Student: The target is the 16S rRNA methyltransferase RsmD from unclassified Bacteroidota: MRIVTGFLGGRSFSPSNDFPARPTKDLAKESVFNIINNYFEFKDISTLDLFGGTGNITYEFISRGVNFATVVENEVKCVKFIKETSVKFKITDNIMIIKNDVYKYLENCNSKYDIIFADPPYDSDSINLIPQLVFKNNILKDSGWLIVEHPKEVSFQMKENIFDQRKYGKSFFSFFKHN

The starting minibinder is: QHHHHHSPHFREARRRFFKRFRQQYGSDFDDSGDDDDDDDNVLVIDGDNPEQLQAFQDFQQEMQRAEEREERRQ

The two are predicted to dock like this:
């Protein structure tokens, strides 16, 4: 896996073969981040990475200039990997790691973010709850975006808040904002 | 070029928060012995601990308010 752009661009990170998380593909990541870059200044935003996995998305945010990146991950092996990789990349001052179930975090979160990214497990029955919790609890800033990676069959009730959807292979990315 | 300044004061405030947080909660799986601004200064917040989560969220809100004040001045 590789960081695409920024001061870490071209750096790589490799979890163990039995790692319990699937990272977003490099091509999809590049395309999604180019879309974000058209509308946001990375150095000016706060980000929330839900289901952090290897930290793939969080490292890309930080590499492109994000100073305050929060990542939520419940799997101990994933949290350990993110901590170790953050030391290796010398980004420990830019990352905040929360070991928590994502849905519990969203229920109890009283902070707001400019960009929220979520890559839940594809076999989760609760993917559709992510936008509902984010909007219910006012976790997204007024001009912010929620981006959810999901398989084709997921249906969201917050359809009026979807302003874009992109497909890369078998993965869909749905983009949500306030009306 | 117009851009927000994430001033050295915000980074220093964050470093002070991490140091205080580690002093109060840092006996868990964090075995770093060095406390002087080292590369190992990554803090993992236990979100199932209400006091840790609240301390982090209070810090986030403080930084958010400071950021909003900075924006109004510009």

How does it sit?

Tutor: Its short strand pairs with the target's, binder I45 and G47 making backbone hydrogen bonds to target I97 and K99. Helix 1 lies against target F68, D93 and M96, while helix 2 reaches Y105 and the N108–K112 loop. All structures and binding effects here are computed, and however believable, none is measured.

Student: Take the binder swaps F10L, L53P, Q57N and E67D. F10 and E67 graze target F68 and D44, respectively; L53 rests on Y105; Q57 hydrogen-bonds to the N108 backbone.

Tutor: This mutant is predicted to bind far more weakly, with no reliable pose. Proline probably disrupts helix 2, though the other swaps may contribute.

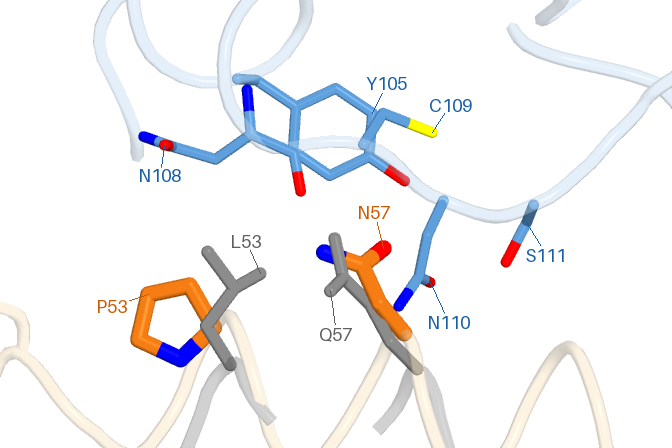
Q57N and L53P near target Y105 and N108–S111, with old side chains gray, new ones orange and target residues blue. These views use one predicted model apiece and draw its polar contacts as dashes; only those that persist from model to model count as bonds in the text.

Student: What about R14L, L43Y, I45V and L53I? R14 touches target F68 and hydrogen-bonds to the T92 and D93 backbones. L43 brushes I97, I45 packs against I98, and L53 against Y105.

Tutor: The modelled interface deteriorates. V45 keeps the strand pairing and Y43 only skims the target, but L14 loses its contacts and I53 leaves Y105. Those losses may explain the drop.

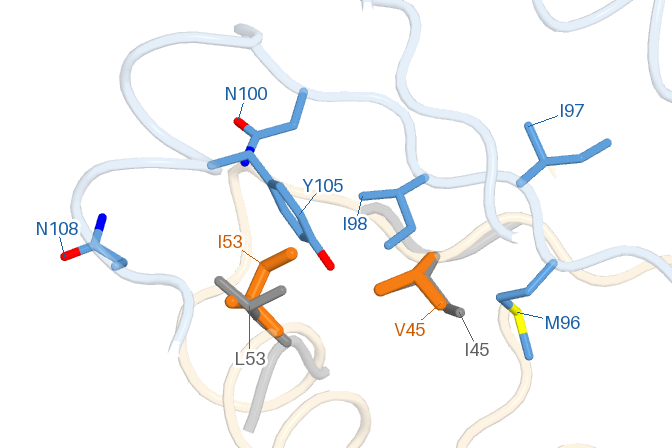
I45V and L53I beside target M96–I98, N100 and Y105.

Student: And D40E with Q61H? D40 has no lasting contact; Q61 hydrogen-bonds to the backbone of target N110.

Tutor: Predicted binding is essentially unchanged. E40 stays free, and H61 keeps the bond while packing on N110, so histidine seems an adequate substitute.

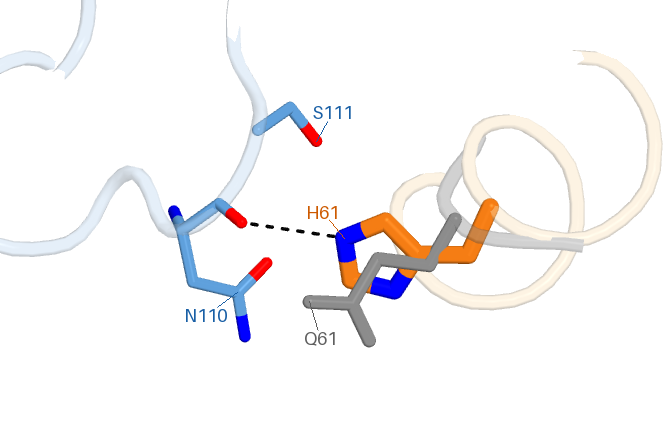
Q61H beside target N110 and S111.

Student: Consider H3Y, R14K, V42L and D58Q. H3 touches target K43, R14 holds the T92–D93 backbone, V42 packs against K83, T92 and I97, and D58 is free.

Tutor: This scores below the incumbent, our best design so far. K14 retains the backbone bonds but leaves F68, Y3 loses K43, L42 loses I97, and Q58 stays free. Thinner packing may be responsible, though no swap is isolated.

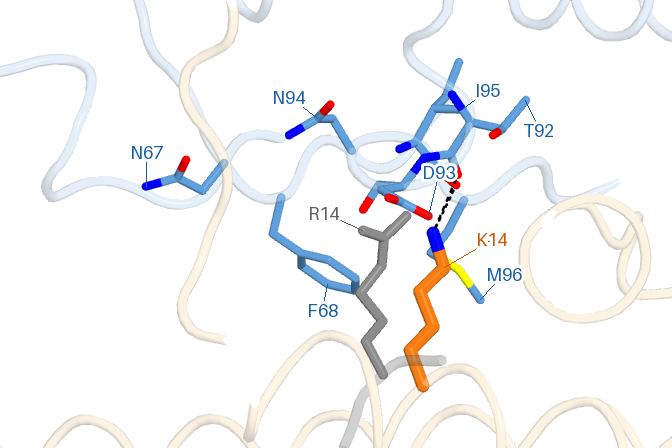
R14K near target N67, F68 and T92–M96.

Student: How about H6D and D30W? H6 leans on target N67, and D30 makes no steady contact.

Tutor: The two designs score about level. D6 hydrogen-bonds to N67, and W30 covers target V79, K80 and K83. The contacts don't explain why that extra packing brings no gain.

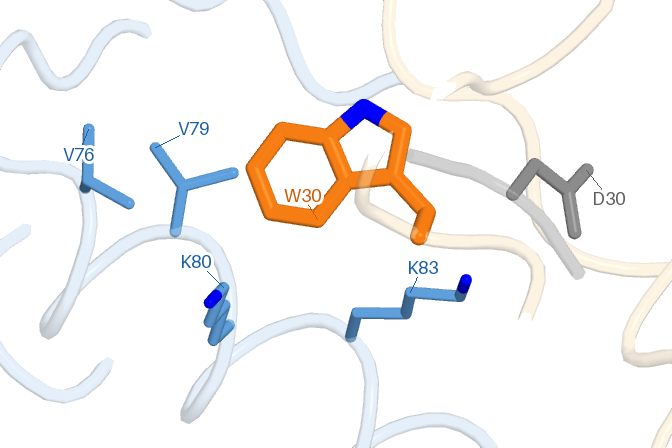
D30W beside target V76, V79, K80 and K83.

Student: Suppose I45M and Q64W. I45 sits on target I98, and Q64 hydrogen-bonds to the K112 backbone.

Tutor: The pair is predicted to diminish binding. M45 preserves the strand pairing but trades I98 for M96; W64 packs on K112 and K141 without the hydrogen bond. Either loss could matter.

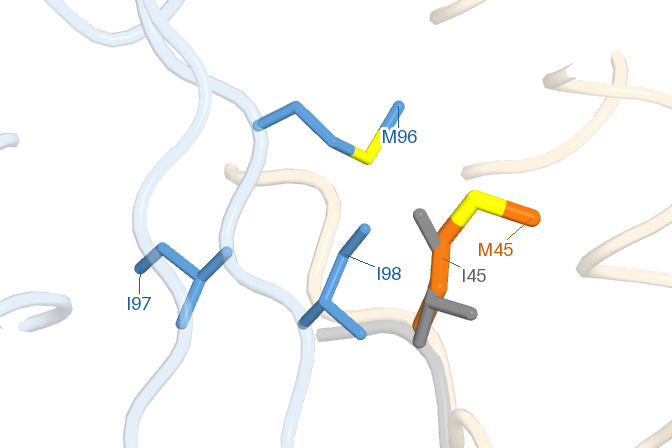
I45M beside target M96, I97 and I98.

Student: What of D40L and Q57K? D40 is unengaged, while Q57 bonds to the backbone of target N108 and packs on N110.

Tutor: Predicted binding is reduced. L40 touches nothing steadily; K57 keeps N110 but loses the N108 bond, and binder Q60 and Q61 lose hydrogen bonds too. Glutamine's amide probably suits this loop better than lysine's charged tip.

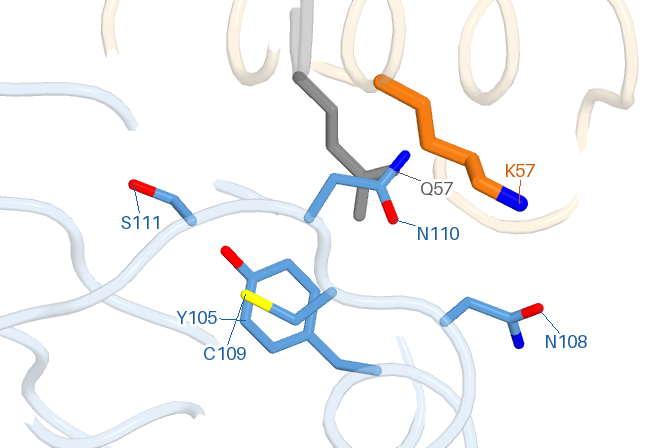
Q57K near target Y105 and N108–S111.

Student: Now F10L, R11F, R14K and L53F. F10 grazes target F68, R11 is free, R14 meets F68, T92 and D93, and L53 meets Y105.

Tutor: The modelled interface improves, and this becomes the incumbent. F53 spans Y105 and N108, F11 packs on N67, K14 keeps only F68, and L10 is free. Binder R15 gains a salt bridge to D93. The new aromatic rings plausibly cover more surface, but the credit is shared.

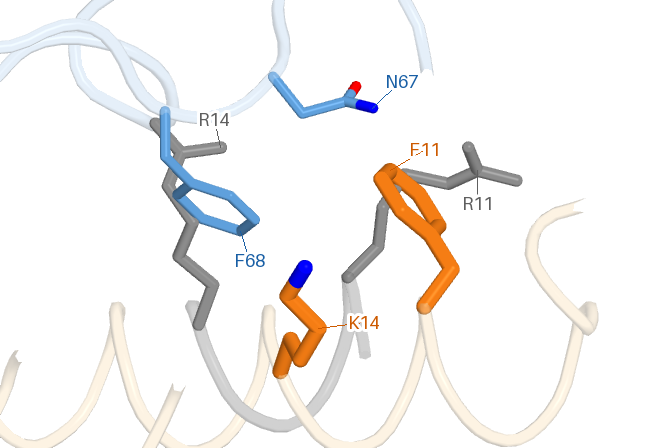
R14K and R11F superimposed beside target N67 and F68.

Student: From there, Q1N, K14L, D40E and D48N? Q1 is free, K14 touches target F68, D40 brushes V87 and T92, and D48 forms a salt bridge with K104.

Tutor: Predicted binding holds steady. N1 stays free, L14 keeps F68, E40 packs on V87, and N48 hydrogen-bonds to K104. A neutral polar partner apparently suffices for that lysine.

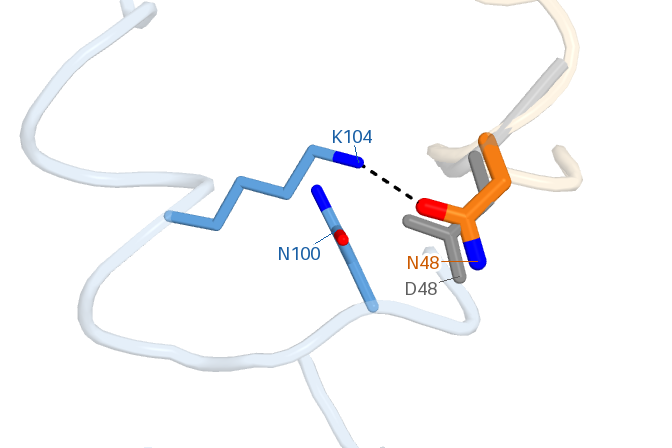
D48N near target N100 and K104.

Student: Take K14L, F29L, I45T and Q57H. K14 rests on target F68, F29 on K83 and I45 on I98; Q57 bonds to the N108 and N110 backbones.

Tutor: This mutant is predicted to bind more weakly. L14 and T45 keep their contacts, and L29 adds E84 and V87. H57 packs on Y105, C109 and N110 but forfeits the backbone bonds. That loss, or polar threonine against greasy I98, may be the cost.

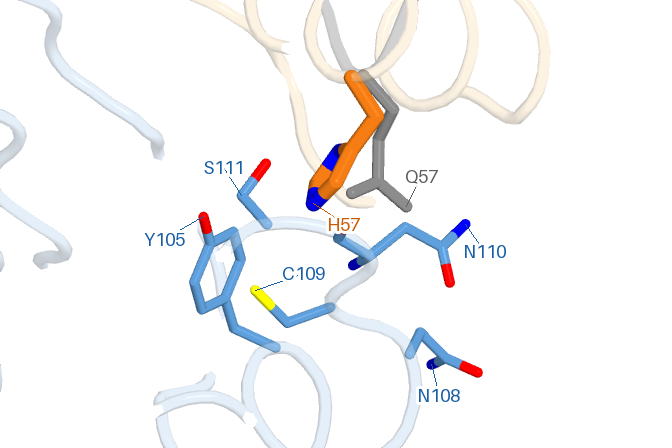
Q57H near target Y105 and N108–S111.

Student: And Q60R with Q61N? In the incumbent, Q60 hydrogen-bonds to target S111 and Y113, while Q61 just reaches N110.

Tutor: It scores on a par with the incumbent. R60 bonds to Y113 and the K112 backbone, and N61 to N110. Binder F18 and R22 lose contacts, perhaps offsetting those gains.

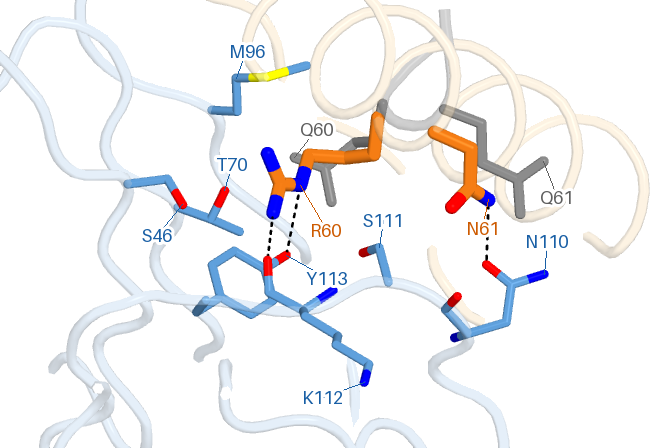
Q60R and Q61N near target T70 and N110–Y113.

Student: What if Q61N comes with S7L? S7 has no stable partner, and Q61 skims target N110.

Tutor: Predicted binding is about the same, although the pose shifts. N61 bonds to N110 and S111, and L7 grazes N67. Binder F11 takes over F68 and D93 from F18, so the changes may cancel.

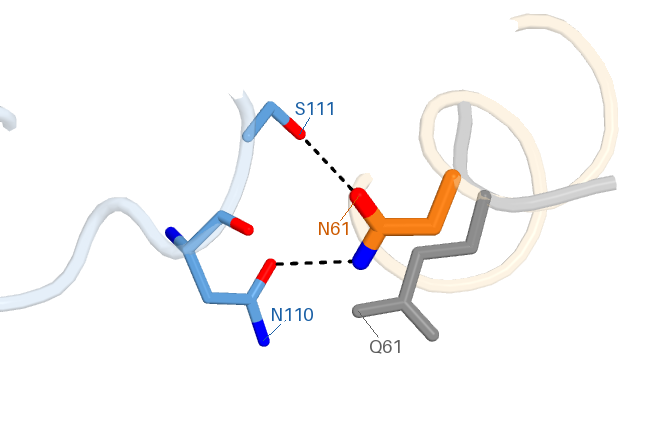
Q61N beside target N110 and S111.

Student: Consider Q60R with Q64N. Q60 bonds to target S111 and Y113; Q64 now lacks a steady contact.

Tutor: These swaps are predicted to boost binding, and both are carried forward. R60 packs on S111 and Y113, and both new residues hydrogen-bond to the K112 backbone. Since Q60R gave no gain alongside Q61N, the shorter amide at 64 may be what helps, alone or with arginine.

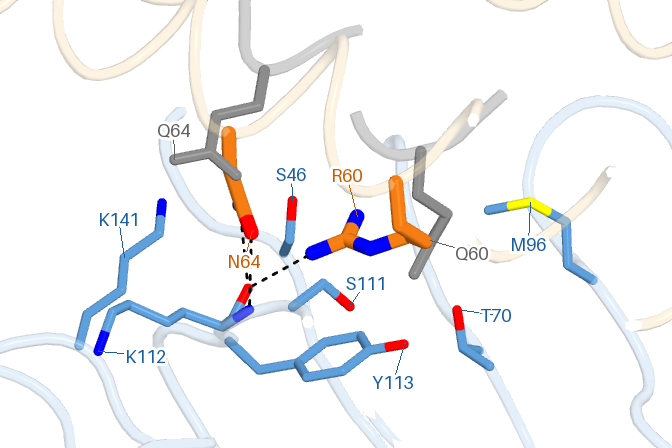
Q60R and Q64N near target S111–Y113 and K141.

Student: How about M63L alone? M63 packs against target F68.

Tutor: Predicted binding is effectively unchanged. L63 loses that contact, but binder R15 moves onto F68 and D93, possibly compensating.

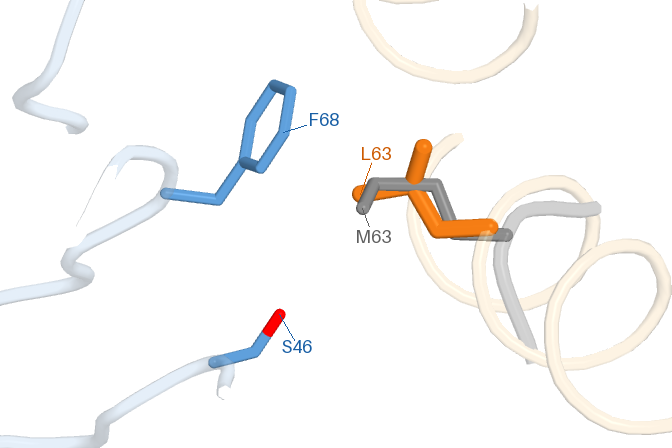
M63L near target S46 and F68.

Student: And F11H? F11 lies against target N67 and F68.

Tutor: It scores alongside the incumbent. H11 keeps both contacts, suggesting that a more polar ring serves equally well.

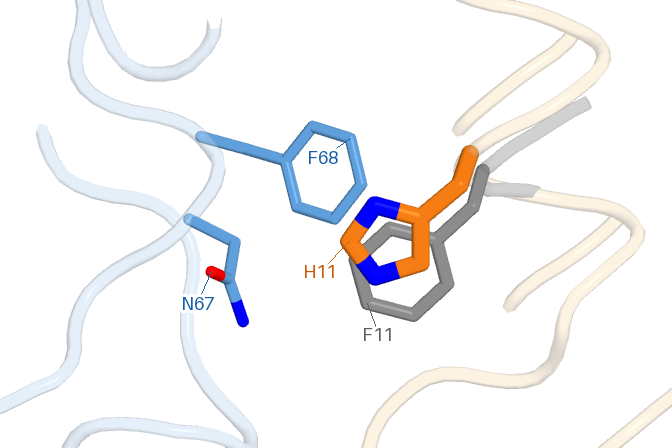
F11H beside target N67 and F68.

Student: What does L43V do? L43 packs on target M96 and pairs with the I97 backbone.

Tutor: It scores above the incumbent and replaces it. V43 makes the same contacts, so they don't explain the gain. Valine's preference for extended backbones might steady the approach to the strand.

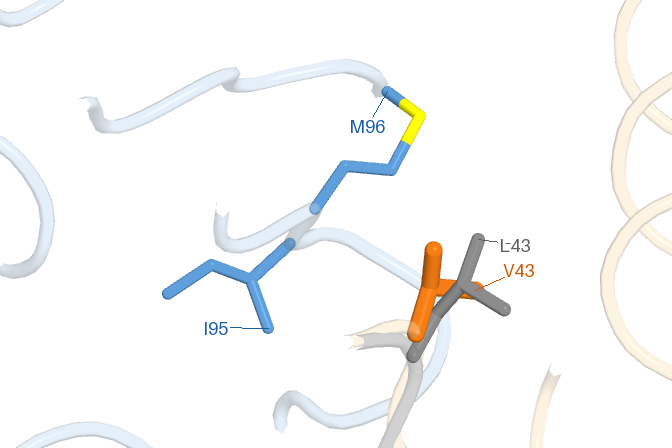
L43V beside target I95 and M96.

Student: Which design comes out best?

Tutor: That one, carrying F10L, R11F, R14K, L43V, L53F, Q60R and Q64N. It is predicted to bind far more tightly than the start, with a confidently modelled interface.

Its sequence is: QHHHHHSPHLFEAKRRFFKRFRQQYGSDFDDSGDDDDDDDNVVVIDGDNPEQFQAFQDFRQEMNRAEEREERRQ

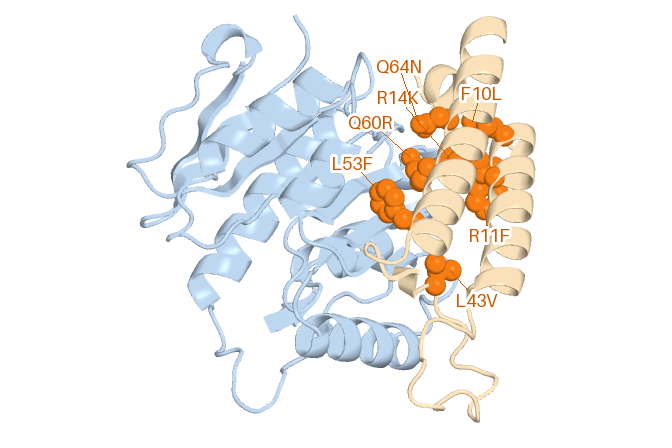
The final complex, with target pale blue, binder pale orange, and side chains that differ from the start as orange spheres.

Student: So what does this target want from a binder?

Tutor: The predictions favor backbone pairing with target I97 and K99, using valine at binder 43 and isoleucine at 45. They favor aromatic packing around it: binder F18, F56 and F59 on target M96, F53 on Y105, and a ring at 11 on N67 and F68. The target's N108–K112 loop suits hydrogen-bond donors, namely binder Q57, R60 and N64. At the edges, binder R22, D48 and E67 meet opposite charges on target D93, K104 and K141, though 48 tolerates asparagine.

The predictions argue against proline in helix 2 and against replacing I45 or Q57. Every mutant with such a swap scores below its incumbent, although each also carries other swaps.